Biochemist: The target is a response regulatory domain-containing protein from Pedobacter antarcticus.

Target sequence: MKSTTTLNIVIVDDNLIYQRIISYSLKQNSYNILFQAENGQDCLDQLRQSVVLPHLIILDLDMPVMNGYDTAIHLKASWPAIKIIAYSSTEDPKAFQKIMANGADHFVSKGNDIQELIRKIAQLIIPEVNENIQNGWRKV

Starting nanobody, numbered sequentially along the chain: QVQLQESGGGLVQAGGSLRLSCVASGRSVSSDIMVWFRQAPGKERKFVAAIEGSRTAYAESVKGRFTISRDNAKNTVHLQMNSLKPEDTAVYYCHSLSFAYDEAYWGKGTQVTVSS

The two are predicted to dock like this:
Amino acid sequence: MKSTTTLNIVIVDDNLIYQRIISYSLKQNSYNILFQAENGQDCLDQLRQSVVLPHLIILDLDMPVMNGYDTAIHLKASWPAIKIIAYSSTEDPKAFQKIMANGADHFVSKGNDIQELIRKIAQLIIPEVNENIQNGWRKV
Amino acid sequence: QVQLQESGGGLVQAGGSLRLSCVASGRSVSSDIMVWFRQAPGKERKFVAAIEGSRTAYAESVKGRFTISRDNAKNTVHLQMNSLKPEDTAVYYCHSLSFAYDEAYWGKGTQVTVSS
């Protein structure tokens, strides 16, 4: 039965402490971390070598070598089925429009509690409309 | 079991400084990720800063003004807060995350109030 299917997630962030914080929260929510990358180029290189593709990439925007904006373009060109959540500390008001135009599915601020990221992951991978109509957990 | 106790909060004028401390007891937290969060009245809890080993991370709104540090001999984490603004007014919480023990703990918080 596929009800316990492991959901594979990739973390792309040049700050190792953010990677560790995200990893802890993902494991507490029974998500699998397929791999971690320190920039967009590292992410693309590991994807090209991977035999299993992630369902989702958590993507930082400000990174050396290849930033998240360019990374999203490459991800959508080569692996369009992979979902992307941008996870950024930027306060640039145009960052949201730019990354969403480049193919991100959601944007989450690093300034917020990590539980906001966890909620967005659940909304994206497990659509609310078909599982629990009478469940009080429904989000509008 | 870990208990976290924050101290060093108080009332300060805008532009001033405060130093928060978080003392852990029960076991060493030297291998933990230690995090400061803050929560303003009626708002959601927000990330401020984190430290693991020598590595640090900061919320954009506090970069250049706040410094997280730790003293492993005293099992203590500090948050040096400089150039304080009224929007820094919040309850500040210490939080520990341990991969080694699969544990996470919260302190009870310390109030920081910055008057204009």

Structural biologist: All structures and outcomes here are a structural model's predictions, plausible but untested by experiment.

Biochemist: The first trial makes S54G and A57V in the binder's CDR2. What happens?

Structural biologist: Ser54 has no steady partner, while Ala57 rests against target Tyr18. The variant is far superior by the score and becomes the parent, the design that further mutations build on. Gly54 has no steady partner either, but Val57 meets target Asn15, Ile17 and Tyr18. Binder Arg55 gains target Ile17, while binder Ile33, Phe47 and Glu60 lose some packing. Valine probably covers this largely hydrophobic patch more fully, though glycine may contribute.

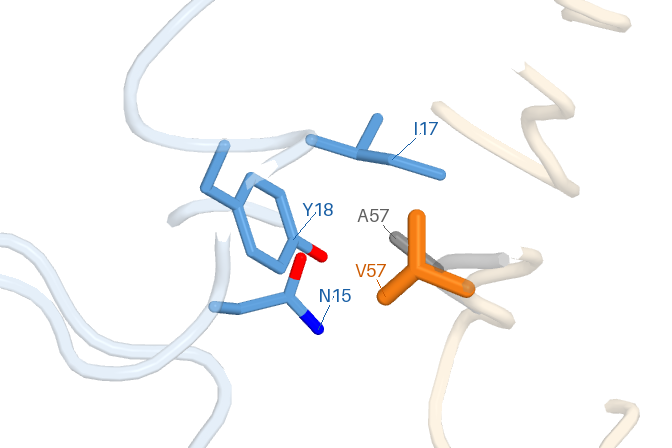
A57V beside target Asn15, Ile17 and Tyr18, with the old side chain gray, the new one orange and target residues blue. Each close-up shows one of several predicted models, with close polar atoms joined by dashes; the text goes by what most predictions agree on, which may be fewer bonds.

Biochemist: What about T56S with A104D?

Structural biologist: Thr56 in CDR2 grazes target Ile17, and Ala104 in CDR3 lies against target Tyr24. By the score this pair is superior, so both mutations carry forward. Ser56 remains peripheral. Asp104 keeps the packing and adds backbone and side-chain hydrogen bonds with Tyr24, while binder Arg45 gains a salt bridge to target Asp113. Those polar links may explain the gain.

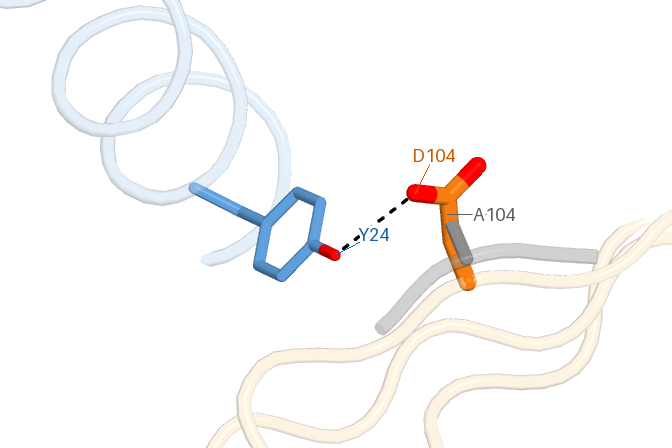
A104D beside target Tyr24.

Biochemist: How do A50V and S98F fare?

Structural biologist: Ala50 in CDR2 lightly touches target Ile17 and Ile21, and Ser98 in CDR3 brushes target Tyr24. The result is far inferior by the score, and the parent stays. No binding arrangement is predicted with confidence. Either site may lack room for a larger side chain, but I cannot separate the two.

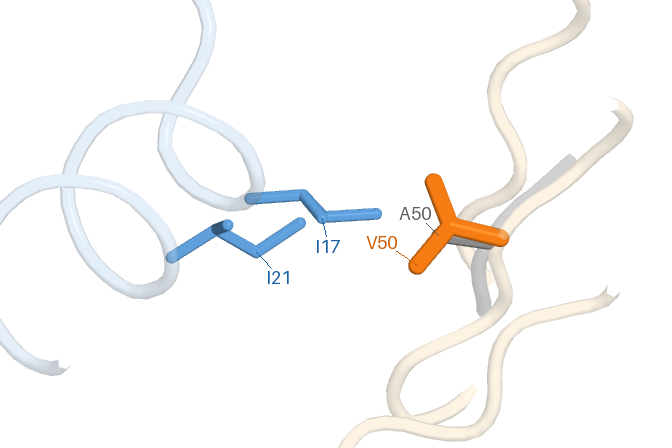
A50V near target Ile17 and Ile21.

Biochemist: And E52Q, V57A and E103G together?

Structural biologist: Glu52 in CDR2 lies against target Ile17 and forms a salt bridge with target Arg20. Val57 covers target Ile17 and Tyr18, and Glu103 in CDR3 has a backbone hydrogen bond with target Tyr24. This variant is far inferior to the parent by the score, and its placement is uncertain. Losing the charge at 52, shrinking 57 or loosening CDR3 with glycine could each hurt.

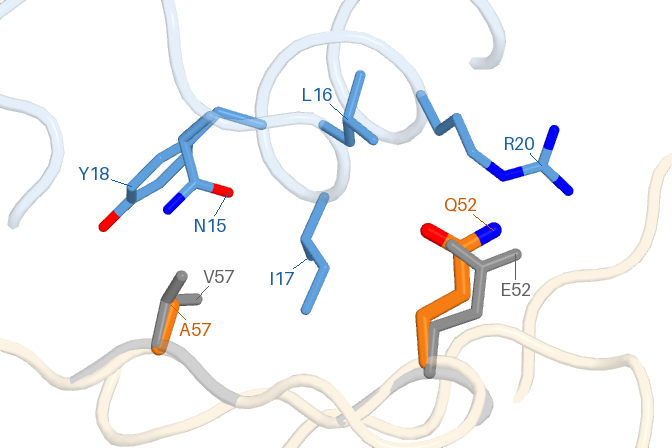
E52Q and V57A laid onto the parent's pose, with target Asn15, Leu16, Ile17, Tyr18 and Arg20.

Biochemist: What do E52D and S56T do?

Structural biologist: Glu52 pairs with target Arg20 and contacts target Ile17, which Ser56 only skims. The variant is about level by the score, so the parent is retained. Asp52 preserves the packing and salt bridge, and Thr56 stays marginal. Apparently a shorter acid can still reach the arginine.

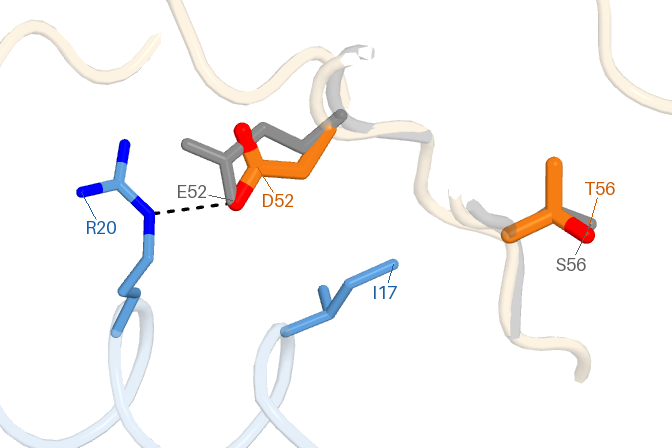
E52D and S56T beside target Ile17 and Arg20.

Biochemist: How about A50L, D102R and E103I?

Structural biologist: Ala50 sits just within reach of target Ile17 and Ile21. In CDR3, Asp102 hydrogen-bonds to target Gln28, and Glu103 has its backbone bond with target Tyr24. By the score, the combination is far inferior. No reliable complex emerges, so crowding at 50 and charge reversal at 102 are only candidate explanations.

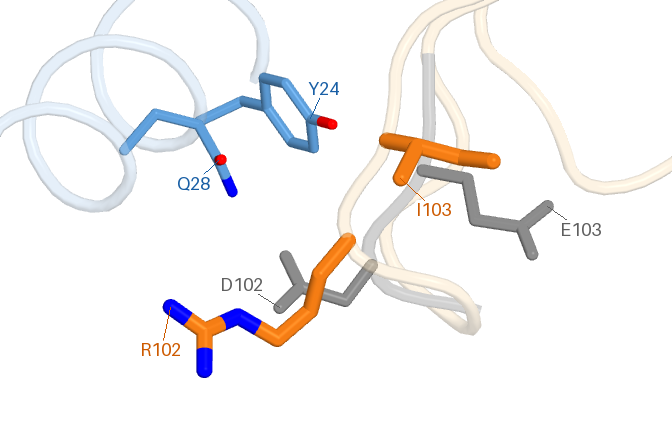
D102R and E103I laid onto the parent's pose, with target Tyr24 and Gln28.

Biochemist: What comes of S56T with S98Y?

Structural biologist: Both serines make only glancing contact, Ser56 with target Ile17 and Ser98 with target Tyr24. The pair proves far inferior by the score. Thr56 still grazes Ile17, and Tyr98 finds no steady partner. Binder Leu97 gains target Ile21, but the hydrogen bonds from binder Asp102 and Glu103 disappear, as does framework Phe37's contact with target Asp113. Since S56T is tolerated alongside E52D, I suspect the bulky tyrosine disturbs CDR3.

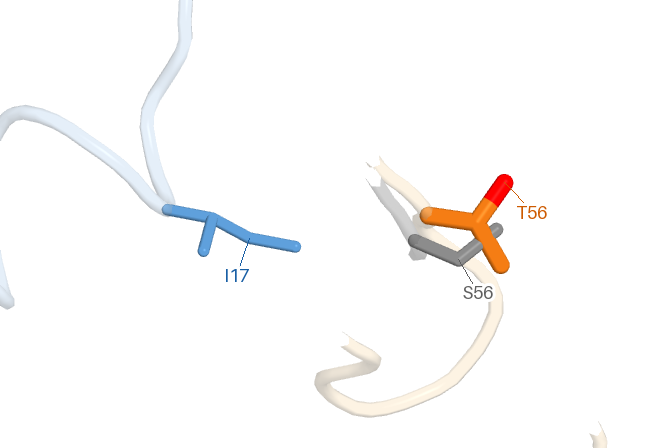
S56T beside target Ile17.

Biochemist: The next trial combines I33Y, E52W and F99I. What is predicted?

Structural biologist: Ile33 in CDR1 leans on target Arg20 and Ile21, Glu52 pairs with that arginine, and Phe99 in CDR3 contacts both it and target Tyr24. This design is far inferior by the score and cannot be placed confidently. Tryptophan cannot keep the salt bridge, and two new aromatic side chains may crowd the target helix.

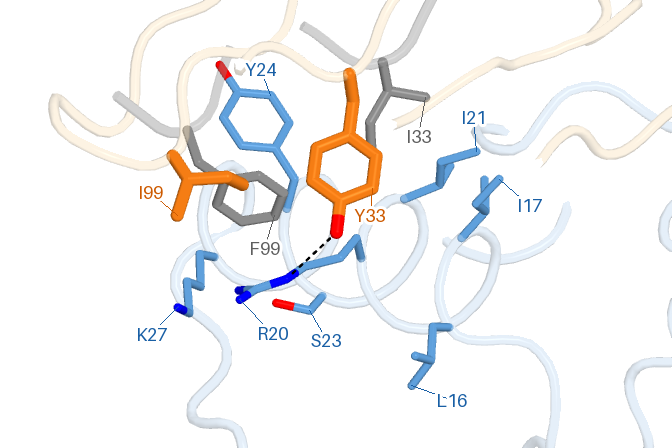
I33Y and F99I with target Leu16, Ile17, Arg20, Ile21, Ser23, Tyr24 and Lys27.

Biochemist: And I33V with V57S?

Structural biologist: Ile33 contacts target Arg20 and Ile21, while Val57 covers target Ile17 and Tyr18. The variant comes out far inferior by the score. Val33 hardly reaches the helix. Ser57 keeps Ile17 and hydrogen-bonds to target Asn15, but gives up Tyr18. Packing elsewhere shows both gains and losses. Both mutations remove hydrophobic surface, which the new hydrogen bond seemingly cannot replace.

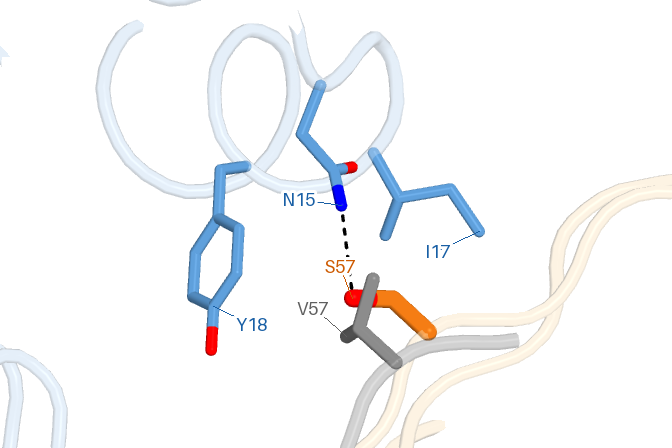
V57S beside target Asn15, Ile17 and Tyr18.

Biochemist: What happens with L97D and D102M in CDR3?

Structural biologist: Leu97 rests against target Tyr24, and Asp102 hydrogen-bonds to target Gln28. By the score the result is far inferior, with no dependable structure of the complex. Burying a carboxylate against an aromatic ring is probably costly, and methionine is a poor substitute for a hydrogen-bonding acid.

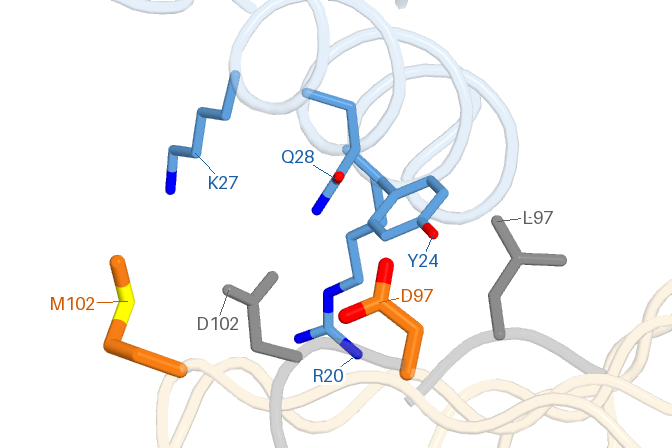
L97D and D102M with target Arg20, Tyr24, Lys27 and Gln28.

Biochemist: How does R55I with S98M compare?

Structural biologist: Arg55 in CDR2 lies along target Ile17, and Ser98 just brushes target Tyr24. This pair is far inferior to the parent by the score, and its binding geometry is unresolved. That fits the idea that 98 needs a small residue, although losing the arginine could also matter.

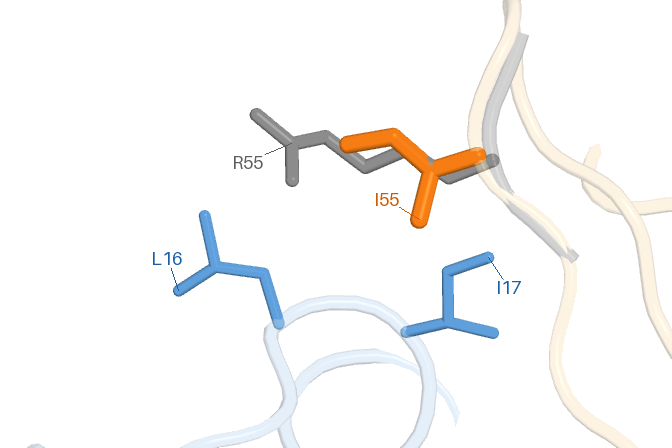
R55I beside target Leu16 and Ile17.

Biochemist: What about I51L and F99T?

Structural biologist: Ile51 in CDR2 scarcely touches target Ile17, while Phe99 sits against target Arg20 and Tyr24. The score is essentially unchanged, and the parent stays. Leu51 remains peripheral, and Thr99 keeps Tyr24 while hydrogen-bonding to Arg20. An aromatic ring at 99 appears dispensable, perhaps because the polar bond offsets lost packing.

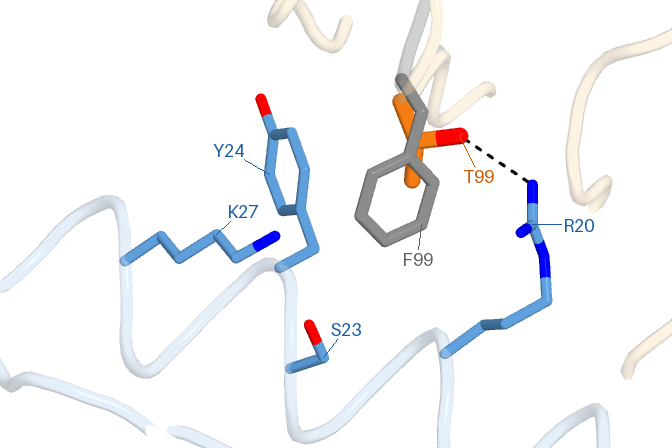
F99T with target Arg20, Ser23, Tyr24 and Lys27.

Biochemist: And I51W with E103T?

Structural biologist: Ile51 grazes target Ile17, and Glu103 has the backbone hydrogen bond with target Tyr24. The variant roughly ties with the parent by the score and is not carried forward. Both contacts persist, although framework Glu44 loses its salt bridge to target Arg119. A marginal contact and a backbone bond plausibly depend little on side-chain identity.

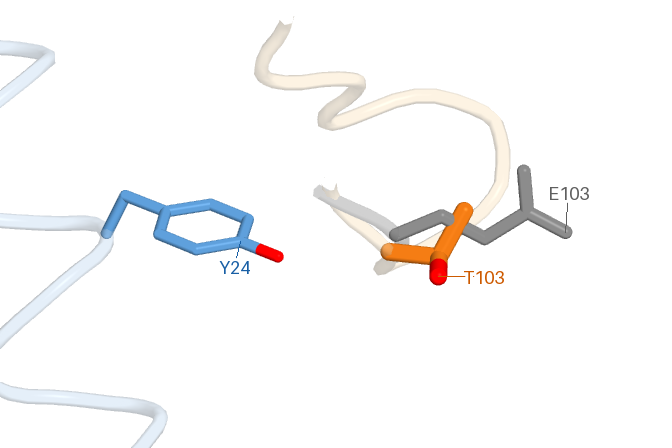
E103T beside target Tyr24.

Biochemist: What do I33F, E52Y and D104E give?

Structural biologist: Ile33 contacts target Arg20 and Ile21, Glu52 bridges to that arginine, and Asp104 holds target Tyr24 through packing and hydrogen bonds. They give a design far inferior by the score, with no trustworthy placement. Aromatics at 33 and 52 again remove the salt bridge and may crowd the helix, while the longer acid at 104 could misalign its bonds.

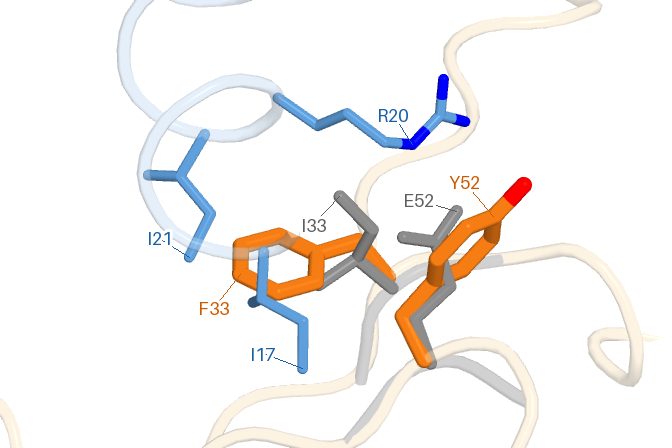
E52Y and I33F laid onto the parent's pose, with target Ile17, Arg20 and Ile21.

Biochemist: How do E52D, L97I and F99L fare?

Structural biologist: Glu52 engages target Ile17 and Arg20, Leu97 meets target Tyr24, and Phe99 spans Arg20 and Tyr24. This combination is superior by the score and becomes the parent. Asp52 keeps Ile17 and the salt bridge, though it no longer packs against Arg20. Leu99 retains both partners, and Ile97 now reaches target Ile21 as well as Tyr24. The aliphatic pair may fit the helix more closely, but no mutation can be credited alone.

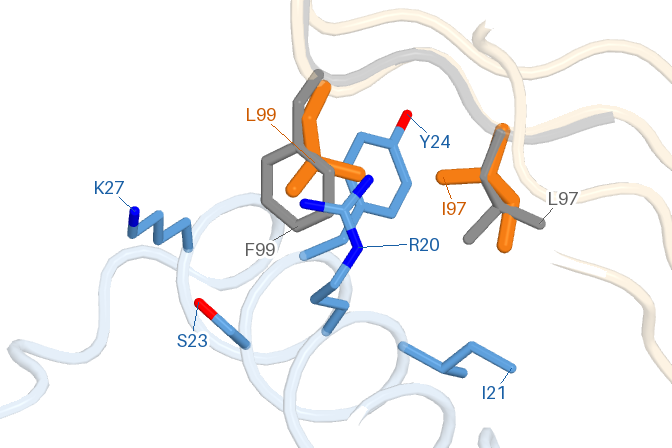
F99L and L97I with target Arg20, Ile21, Ser23, Tyr24 and Lys27.

Biochemist: What about V57M and E103I?

Structural biologist: Val57 covers target Ile17 and Tyr18, and in this parent Glu103 only skims target Tyr24. By the score the variant is inferior, so the parent stands. Both new residues keep the same partners. Binder Lys46 and Arg55 gain packing with target Asn112 and Leu16 respectively, while binder Phe37 loses target Asp113. These contacts do not clearly explain the decline.

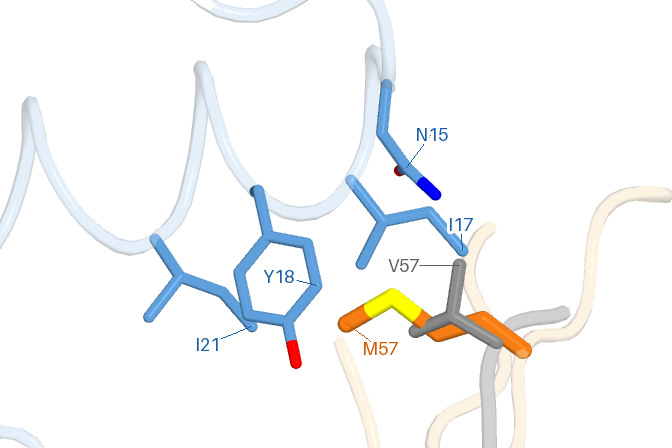
V57M with target Asn15, Ile17, Tyr18 and Ile21.

Biochemist: Which design is best overall?

Structural biologist: The one carrying E52D, S54G, T56S, A57V, L97I, F99L and A104D. It is far superior to the start by the score, and its interface is predicted with confidence.

Final sequence: QVQLQESGGGLVQAGGSLRLSCVASGRSVSSDIMVWFRQAPGKERKFVAAIDGGRSVYAESVKGRFTISRDNAKNTVHLQMNSLKPEDTAVYYCHSISLAYDEDYWGKGTQVTVSS

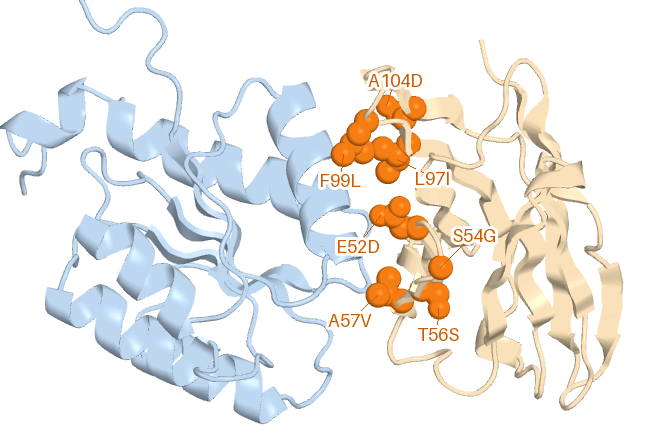
The whole final complex, with the target pale blue, the binder pale orange and side chains that differ from the start as orange spheres.

Biochemist: So what does this target want from a binder?

Structural biologist: The predictions favor medium-sized aliphatic side chains along the target helix bearing Ile17, Tyr18, Ile21 and Tyr24, supplied by binder Ile33, Val57, Ile97 and Leu99, with threonine also tolerated at 99. Around them, they favor an acid at 52 for target Arg20, and aspartates at 102 and 104 to hydrogen-bond with target Gln28 and Tyr24.

The framework, never mutated here, provides another modelled anchor. Binder Arg45 and Phe47 bond backbone to backbone with target Asp113 and Gly111, binder Lys46 hydrogen-bonds to target Asn112, and binder Glu44 and Arg45 form salt bridges with target Arg119 and Asp113.

Binder positions 51 and 56 look tolerant. Because every trial combines mutations, the cautions are inferences, but the predictions favor avoiding bulk at 50 and 98, aromatics at 33 and 52, a smaller residue at 57, charge at 97, and loss of the acids at 52 and 102.